# Tuning a minibinder against a Bifidobacterium crudilactis transcriptional regulator

The surface this binder covers is a patch of β-strands and adjoining loops, along with a basic stretch near the C-terminus. The target is a transcriptional regulator from Bifidobacterium crudilactis, possibly just one domain of it, and the binder is a helical, 90-residue miniprotein.

Target sequence: MTSSEDYVTYVMDQARGPWALRQRKMFGDFMVYVNDRPILLLCDDQTFVKIVPQLDGLMKDAACAAPYAGAKKHYILDVDDAEHVRRVLSVLEPITPLPKARKRRT

Starting binder: SYRRRIRRIAADALEAVFELRTSGEAVLARYGEEILYEIGDALAPAFGIYESDPYSAEETVLGLNLASSARRNPRKRRRYRRAIERLRNQ

Structure prediction before any mutation:
């Protein structure tokens, strides 16, 4: 799906800020990491972020949906508003833990 | 051997997730991180994912949840079956 890769590129552009961004393929979908923290979940050309109390104000008008069957609801992020994206990432980055490192198999 | 046994468990677990009989979270809870590592290592090349860092257990669980519709998608279905077969034929 070429639109999926184009979408990831667009989201990465909109999410630029004072942090390092990288994307990772998730067996058909994408995760975008902000300073190595997994924050933006990209599914079906939509961008999802976890619902946390720290976002109550910024995301008060946001739609919510489960990104996949059985998932908890997430906010749908309006990636067309780059300033809004930057504010949301500024809130989420300091409260999102780094993922655990994988142990090497022997 | 231990590695052959681990790959067998990983194949059975991956098949169960693919058939919606269990979840990545349940696999992690029952079998631990090592099984998830084997699953991720088999799925990545099946999805054409090369040159990436190895997937952590948490990333593998997330990826399995995201691919929950694999049974409805012929391309994802083939990729999952290829990963299962690779694990079983090692």
């Amino acid at each position: 799906m070429t639109s999926s890769e184009d979408y990831v590129t667009y989201v990465m552009d909109q999410a630029r800020g004072p942090w390092a961004l990288r994307q990772r393929k998730m067996f058909g979908d994408f995760m975008v990491y902000v300073n190595d923290r997994p924050i933006l979940l990209l599914c079906d050309d939509q961008t999802f972020v976890k619902i946390v109390p720290q976002l109550d104000g910024l995301m008060k008008d946001a739609a919510c949906a489960a990104p996949y069957a059985g998932a908890k609801k997430h906010y749908i992020l309006d990636v067309d508003d780059a300033e809004h994206v930057r504010r949301v990432l500024s809130v989420l980055e300091p409260i999102t833990p780094l993922p655990k490192a994988r142990k090497r198999r022997t | 051997s231990y590695r052959r046994r681990i790959r067998r468990i990983a194949a059975d677990a991956l098949e169960a997730v693919f058939e919606l009989r269990t979840s990545g979270e349940a696999v992690l809870a029952r079998y631990g991180e090592e099984i998830l590592y084997e699953i991720g290592d088999a799925l990545a090349p099946a999805f054409g994912i090369y040159e990436s860092d190895p997937y952590s257990a948490e990333e593998t669980v997330l990826g399995l949840n995201l691919a929950s519709s694999a049974r409805r998608n012929p391309r994802k279905r083939r990729r999952y079956r290829r990963a299962i077969e690779r694990l079983r034929n090692q």

All structures here are computer models, and every effect on binding is predicted from them rather than measured.

At the outset, the binder's helix 3 faces target Phe27, Arg102 and Arg105. The following loop runs along target Arg24 to Phe27, helix 4 lies against target Met26 and Tyr68, and helix 5 reaches target Gly28. Each mutant is compared with the template, meaning the best design so far, initially the starting binder.

## Ile49Lys and Glu58Lys

With Ile49Lys and Glu58Lys together, predicted binding is much weaker. In the template, the binder's loop residue Ile49 rests against target Lys25, while Glu58 in helix 4 grazes target Lys100. The mutant cannot be placed reliably on the target. Both changes put positive charge beside a target lysine, so repulsion is plausible, but their effects cannot be separated.

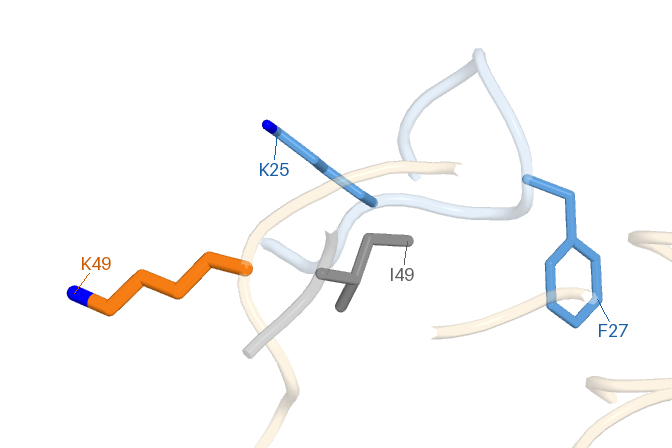
Ile49Lys near target Lys25 and Phe27, with the old side chain gray, the new one orange and target residues blue. Each close-up shows one of several predicted models, with close polar atoms joined by dashes; a bond that most other predictions lack is treated as absent in the text.

## Ser56Arg

Ser56Arg is predicted to be severely damaging. This small loop serine only brushes target Lys100 and Arg102, yet with arginine there, no dependable complex emerges. A long, positive side chain probably has trouble fitting beside two basic residues.

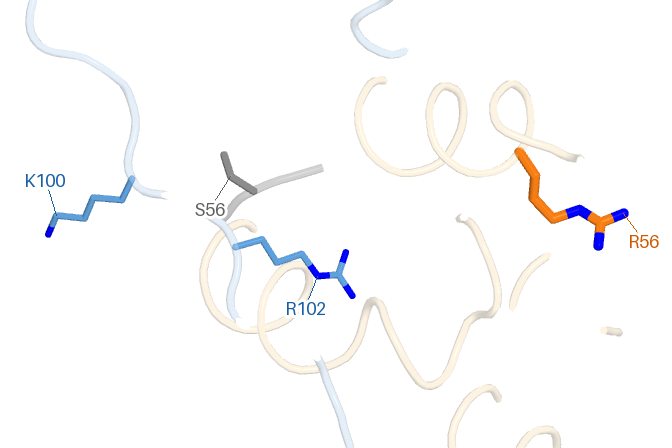
Ser56Arg overlaid on the template's complex, near target Lys100 and Arg102.

## Leu28Ala

Leu28Ala leaves predicted binding essentially unchanged. Neither side chain at this helix 2 position makes lasting contact with the target, which fits the neutral result. The template keeps its leucine.

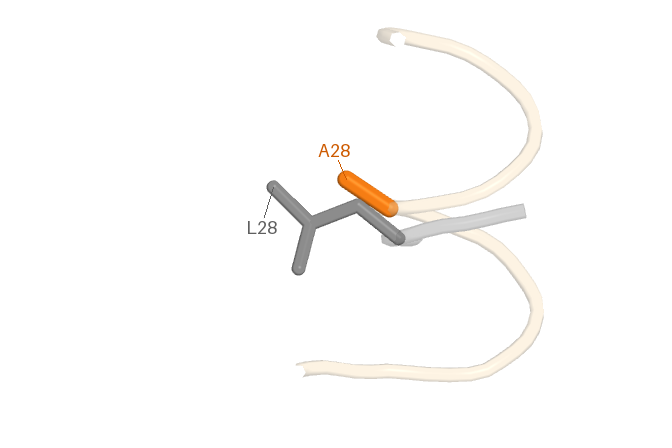
Leu28Ala, with no target residue close enough to show.

## Val17Ala

The Val17Ala mutant is predicted to bind better and becomes the template. Position 17, in helix 1, has no persistent target contact before or after, and elsewhere binder Leu66 loses its contact with target Leu41. The contacts do not explain the gain, though alanine's greater preference for helices might contribute.

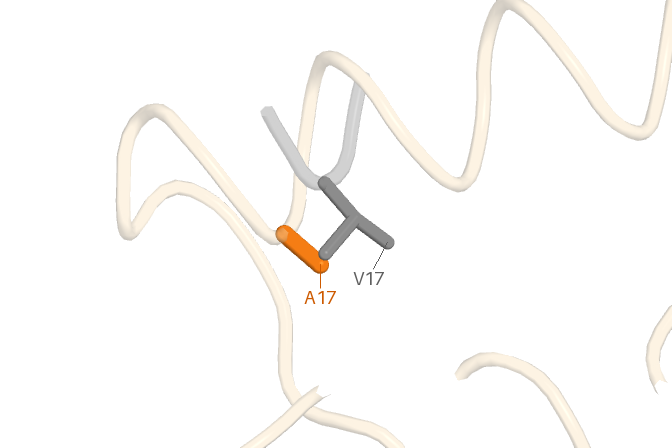
Val17Ala, with no target residues in range.

## Glu58Asp

Glu58Asp is expected to hurt a great deal. The helix 4 glutamate only skims target Pro99 and Lys100, but the aspartate version has no convincing bound arrangement. Such light contacts hardly account for this. Since the charge is preserved, the shorter reach of aspartate or its poorer fit in helices may be responsible.

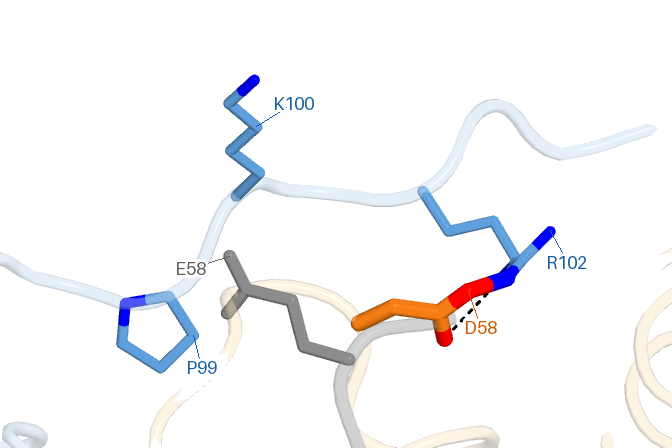
Glu58Asp beside target Pro99, Lys100 and Arg102.

## Ile49Met

Ile49Met is computed to be favorable. Isoleucine in this loop touches target Lys25, whereas methionine reaches Phe27 as well, and a flexible nonpolar chain suits an aromatic neighbor.

Other contacts shift too. Binder Leu66 regains target Leu41, binder Lys76 trades its contact with target Gly28 for a salt bridge to Asp44, and binder Arg79 hydrogen-bonds to the backbone of target Phe27. The benefit may therefore be spread across the interface. Met49 joins Ala17 in the template.

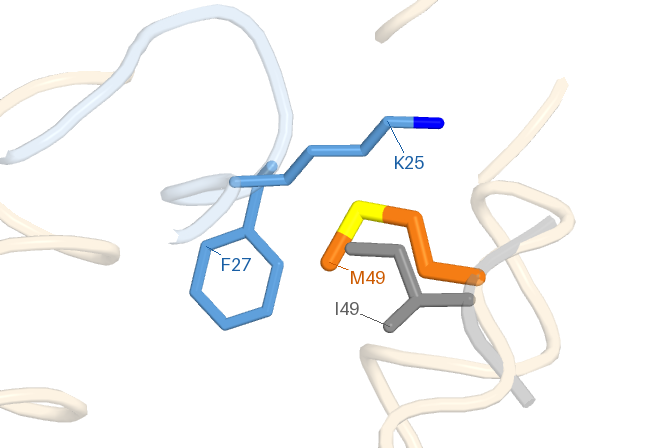
Ile49Met next to target Lys25 and Phe27.

## Lys76Ala

For Lys76Ala, predicted binding is weaker. From helix 5, the lysine forms salt bridges with target Asp29 and Asp44, while alanine makes no sustained contact. This corner of the target is acidic, and losing the matching positive charge is the likely cost.

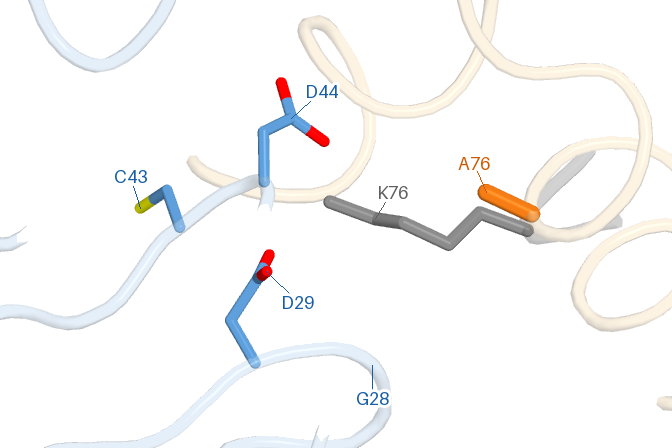
Lys76Ala with target Gly28, Asp29, Cys43 and Asp44.

## Ala29Arg

The Ala29Arg mutant is predicted to bind far worse. Binder Ala29, in helix 2, has no regular partner on the target, and the mutant's position on the target is uncertain. No lost contact explains this, but the bulky arginine could crowd the binder's own fold or the nearby target loop.

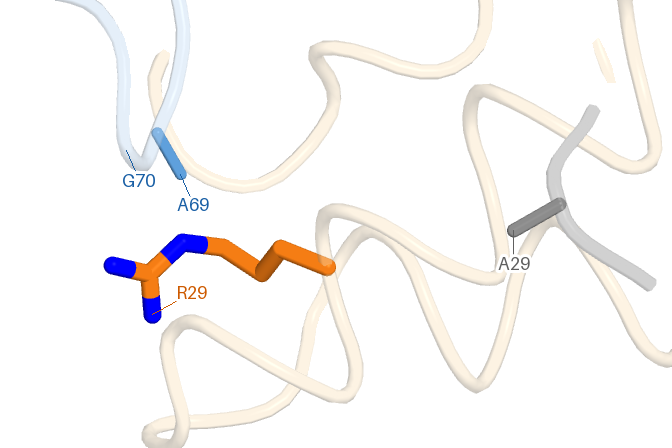
Ala29Arg superimposed on the template's complex, near target Ala69 and Gly70.

## Glu58Asp and Lys76Ala

Combining Glu58Asp with Lys76Ala is computed to be highly unfavorable. Position 58 loses its faint touch on target Pro99, and position 76 its salt bridges to Asp29 and Asp44. Binder Ser68, Arg79 and Tyr80 also give up hydrogen bonds to the target backbone at Ala69, Phe27 and Gly28, respectively. The drop exceeds that of Lys76Ala alone, suggesting that Asp58 adds its own penalty.

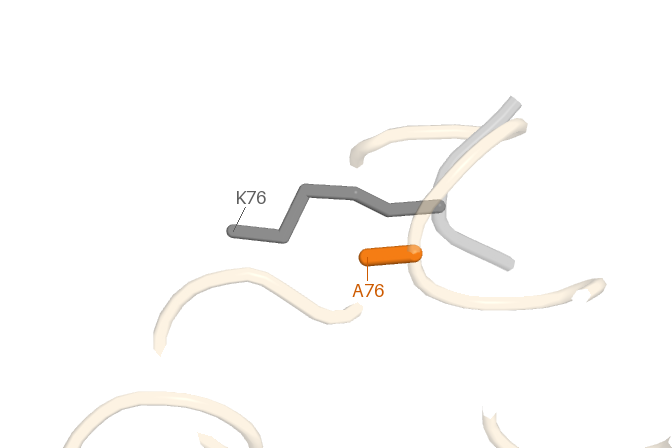
Lys76Ala, with the old binder overlaid on the new complex and no target residue near enough to draw.

## Leu66Lys and Tyr80Lys

Predicted binding falls sharply with Leu66Lys and Tyr80Lys. In the template, Leu66 of helix 4 nestles among target Asp29, Leu41 and Tyr68. Tyr80 of helix 5 lies against target Gly28 and hydrogen-bonds to its backbone. The double mutant yields no trustworthy complex. Lysine is probably a poor substitute for such close packing, though either change could be the main cause.

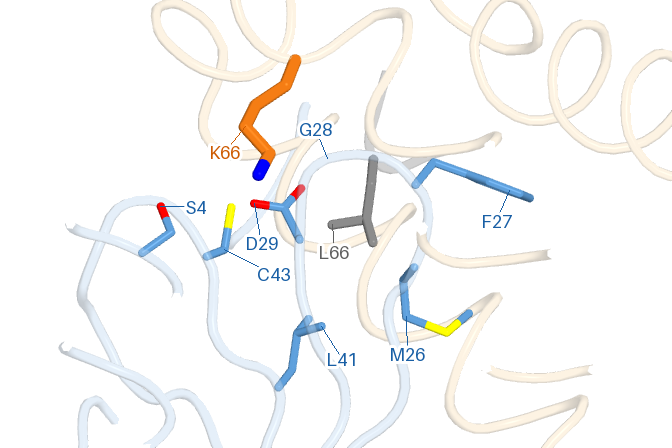
Leu66Lys placed on the template's complex, with target residues including Met26, Asp29, Leu41 and Cys43.

## Tyr37Asp and Met49Ile

The pairing of Tyr37Asp and Met49Ile is predicted to be advantageous. In helix 3, Tyr37 leans on target Arg102 and hydrogen-bonds to the backbone of Lys103. Aspartate gives up that bond but stays against Arg102 and adds a salt bridge to it. The restored Ile49 touches target Lys25 and Phe27, as methionine does.

This mutant differs from the earlier Val17Ala template only by Asp37, and it outperforms the Met49 design that displaced that template. That points to Asp37, presumably through charge pairing, as the useful change. The template now carries Ala17 and Asp37, with isoleucine back at 49.

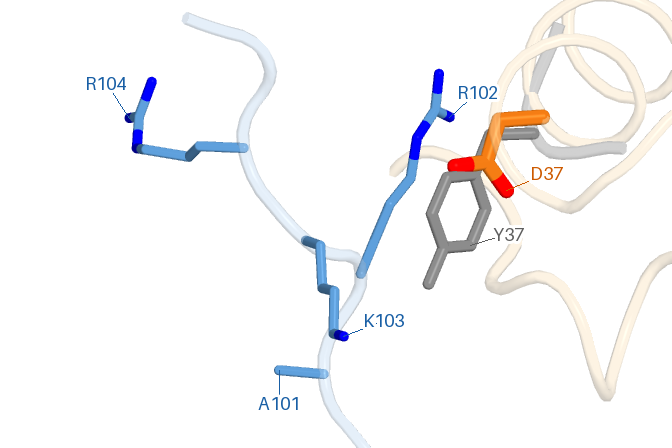
Tyr37Asp alongside target Ala101, Arg102, Lys103 and Arg104.

## Leu66Ile

Leu66Ile makes predicted binding much weaker. Leucine here contacts target Met26, Asp29, Leu41 and Tyr68. Isoleucine keeps Asp29 and Tyr68 and picks up Cys43, but loses Met26 and Leu41. Both side chains are nonpolar and equal in size, so shape seems to matter: isoleucine branches closer to the backbone and may fill this hollow poorly.

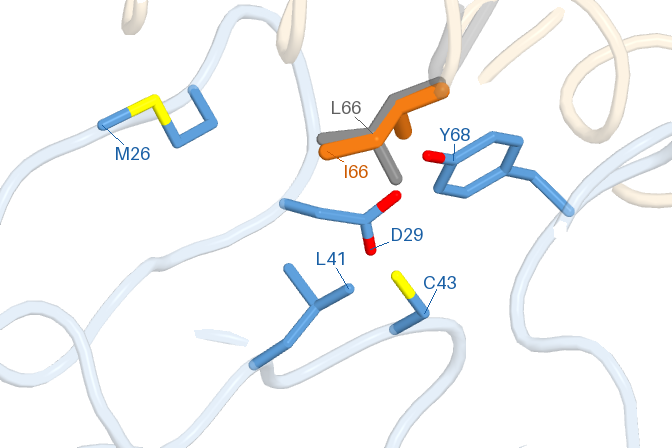
Leu66Ile among target Met26, Asp29, Leu41, Cys43 and Tyr68.

## Glu38Ile and Phe47Glu

Together, Glu38Ile and Phe47Glu are expected to hurt badly. In helix 3, Glu38's salt bridge to target Arg105 dwindles to a glancing contact. Phe47 sits against target Phe27, whereas its replacement merely grazes Lys25. Binder Ile49 also loses target Lys25 and Phe27, and binder Glu51 loses its salt bridge to Arg24.

New salt bridges, from binder Asp41 to target Arg105 and binder Asp53 to target Arg24, evidently do not compensate. Each change removes a sensible chemical match, so neither can be singled out.

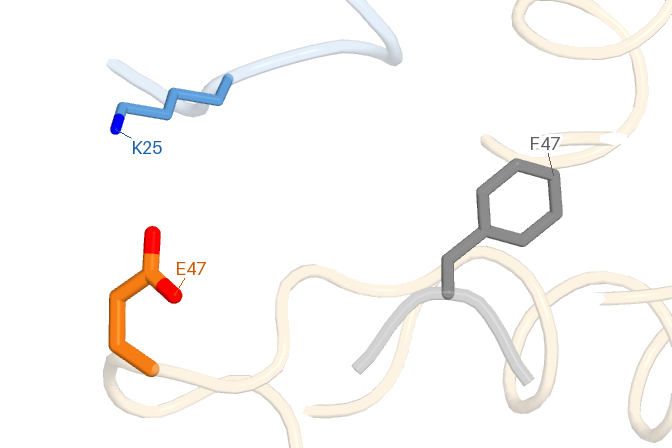
Phe47Glu near target Lys25, with the old binder superimposed on the new complex.

## Gly63Thr

The Gly63Thr mutant is predicted to bind worse. Threonine at this helix 4 position presses on target Phe27, which glycine scarcely reaches. However, binder Tyr80 moves its packing and hydrogen bond from target Gly28 to Phe27, and binder Glu38 loses its salt bridge with Arg105. The added bulk seems to nudge the binder into a less suitable position.

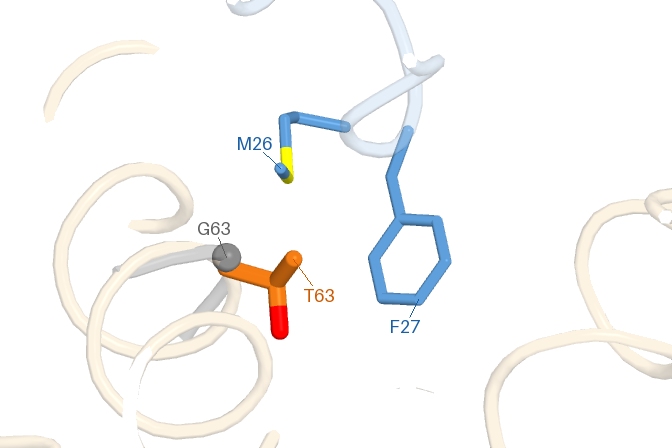
Gly63Thr beside target Met26 and Phe27.

## Glu34Asn and Tyr80Met

Glu34Asn with Tyr80Met is computed to be unfavorable. Position 34, in helix 3, stays against target Arg105 but loses its negative charge. Methionine at 80 keeps neither the tyrosine's packing on target Gly28 nor its hydrogen bond, and binder Leu66 slips off target Met26. The larger contact loss is at 80, but neutralizing Glu34 could matter as well.

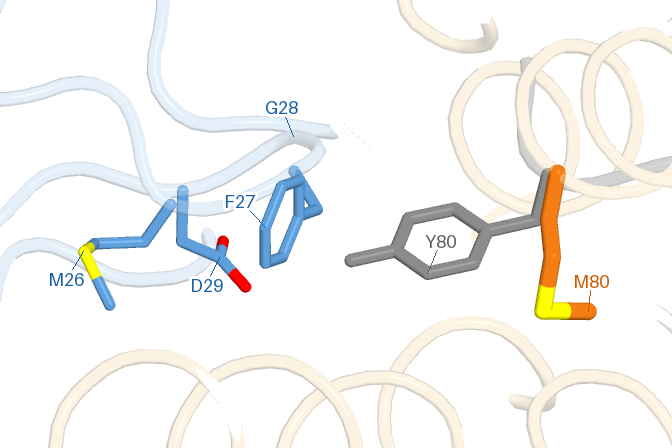
Tyr80Met near target Met26, Phe27, Gly28 and Asp29.

## Leu66Arg

Leu66Arg is predicted to be very damaging. Leucine's packing against target Met26, Asp29, Leu41 and Tyr68 gives way to a complex that cannot be modelled with confidence. Although Asp29 offers an opposite charge, the site appears too snug and nonpolar for arginine.

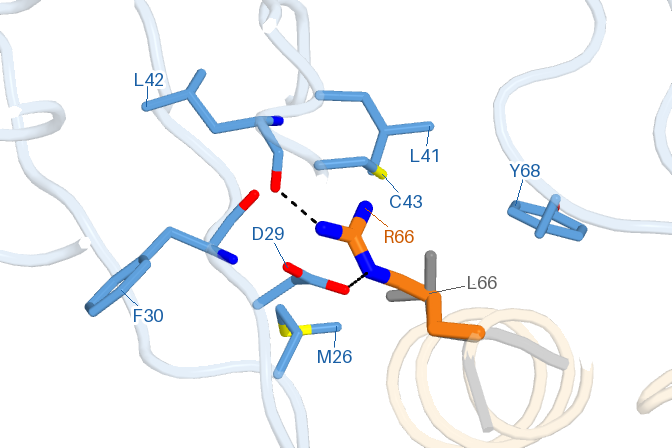
Leu66Arg with surrounding target residues, including Met26, Asp29, Leu41 and Tyr68.

## Glu38Lys and Leu66Asp

With Glu38Lys and Leu66Asp, predicted binding is far weaker. No reliable binding mode remains. Lysine at 38 replaces the salt-bridge partner of target Arg105 with a like charge, while aspartate at 66 brings an acid to the largely nonpolar site beside target Asp29. Either mismatch could be enough.

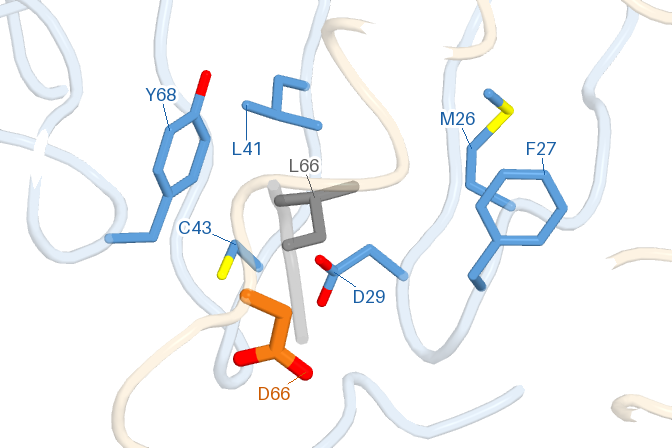
Leu66Asp with nearby target residues, including Met26, Asp29, Leu41 and Tyr68.

## The resulting design

The best design overall carries Val17Ala and Tyr37Asp. It is predicted to bind far better than the starting binder, and its interface is modelled with confidence.

Final binder: SYRRRIRRIAADALEAAFELRTSGEAVLARYGEEILDEIGDALAPAFGIYESDPYSAEETVLGLNLASSARRNPRKRRRYRRAIERLRNQ

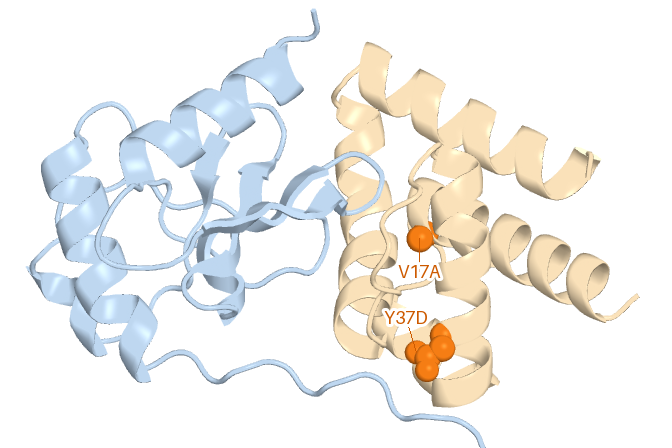
The final complex, with the target pale blue, the binder pale orange and side chains that differ from the start as orange spheres.

## What this target wants from a binder

The predictions favor charge matched to each region. Binder Asp37, Glu38 and Asp41 pair with target Arg102 and Arg105, and binder Glu51 and Glu59 with target Arg24. Across the interface, binder Arg72 and Lys76 meet target Asp44, with Lys76 also reaching Asp29.

Between these regions, the models favor well-fitted nonpolar side chains. Binder Leu43, Phe47 and Ile49 cover target Phe27, and methionine also suits position 49. Binder Leu62 and Leu66 lie on target Met26 and Tyr68, and every mutant replacing Leu66 fares much worse. Tyrosines at binder positions 55 and 80 combine packing with hydrogen bonds to the target backbone. Position 55, like several other contacts here, is never varied, so its role rests on the structures alone.

Outside the main contacts, the predictions prefer alanine at binder positions 17 and 29, serine at 56, glutamate at 58 and glycine at 63. They argue against adding positive charge near the target's basic residues, removing it near Asp29 and Asp44, and putting a charged or β-branched side chain at binder position 66.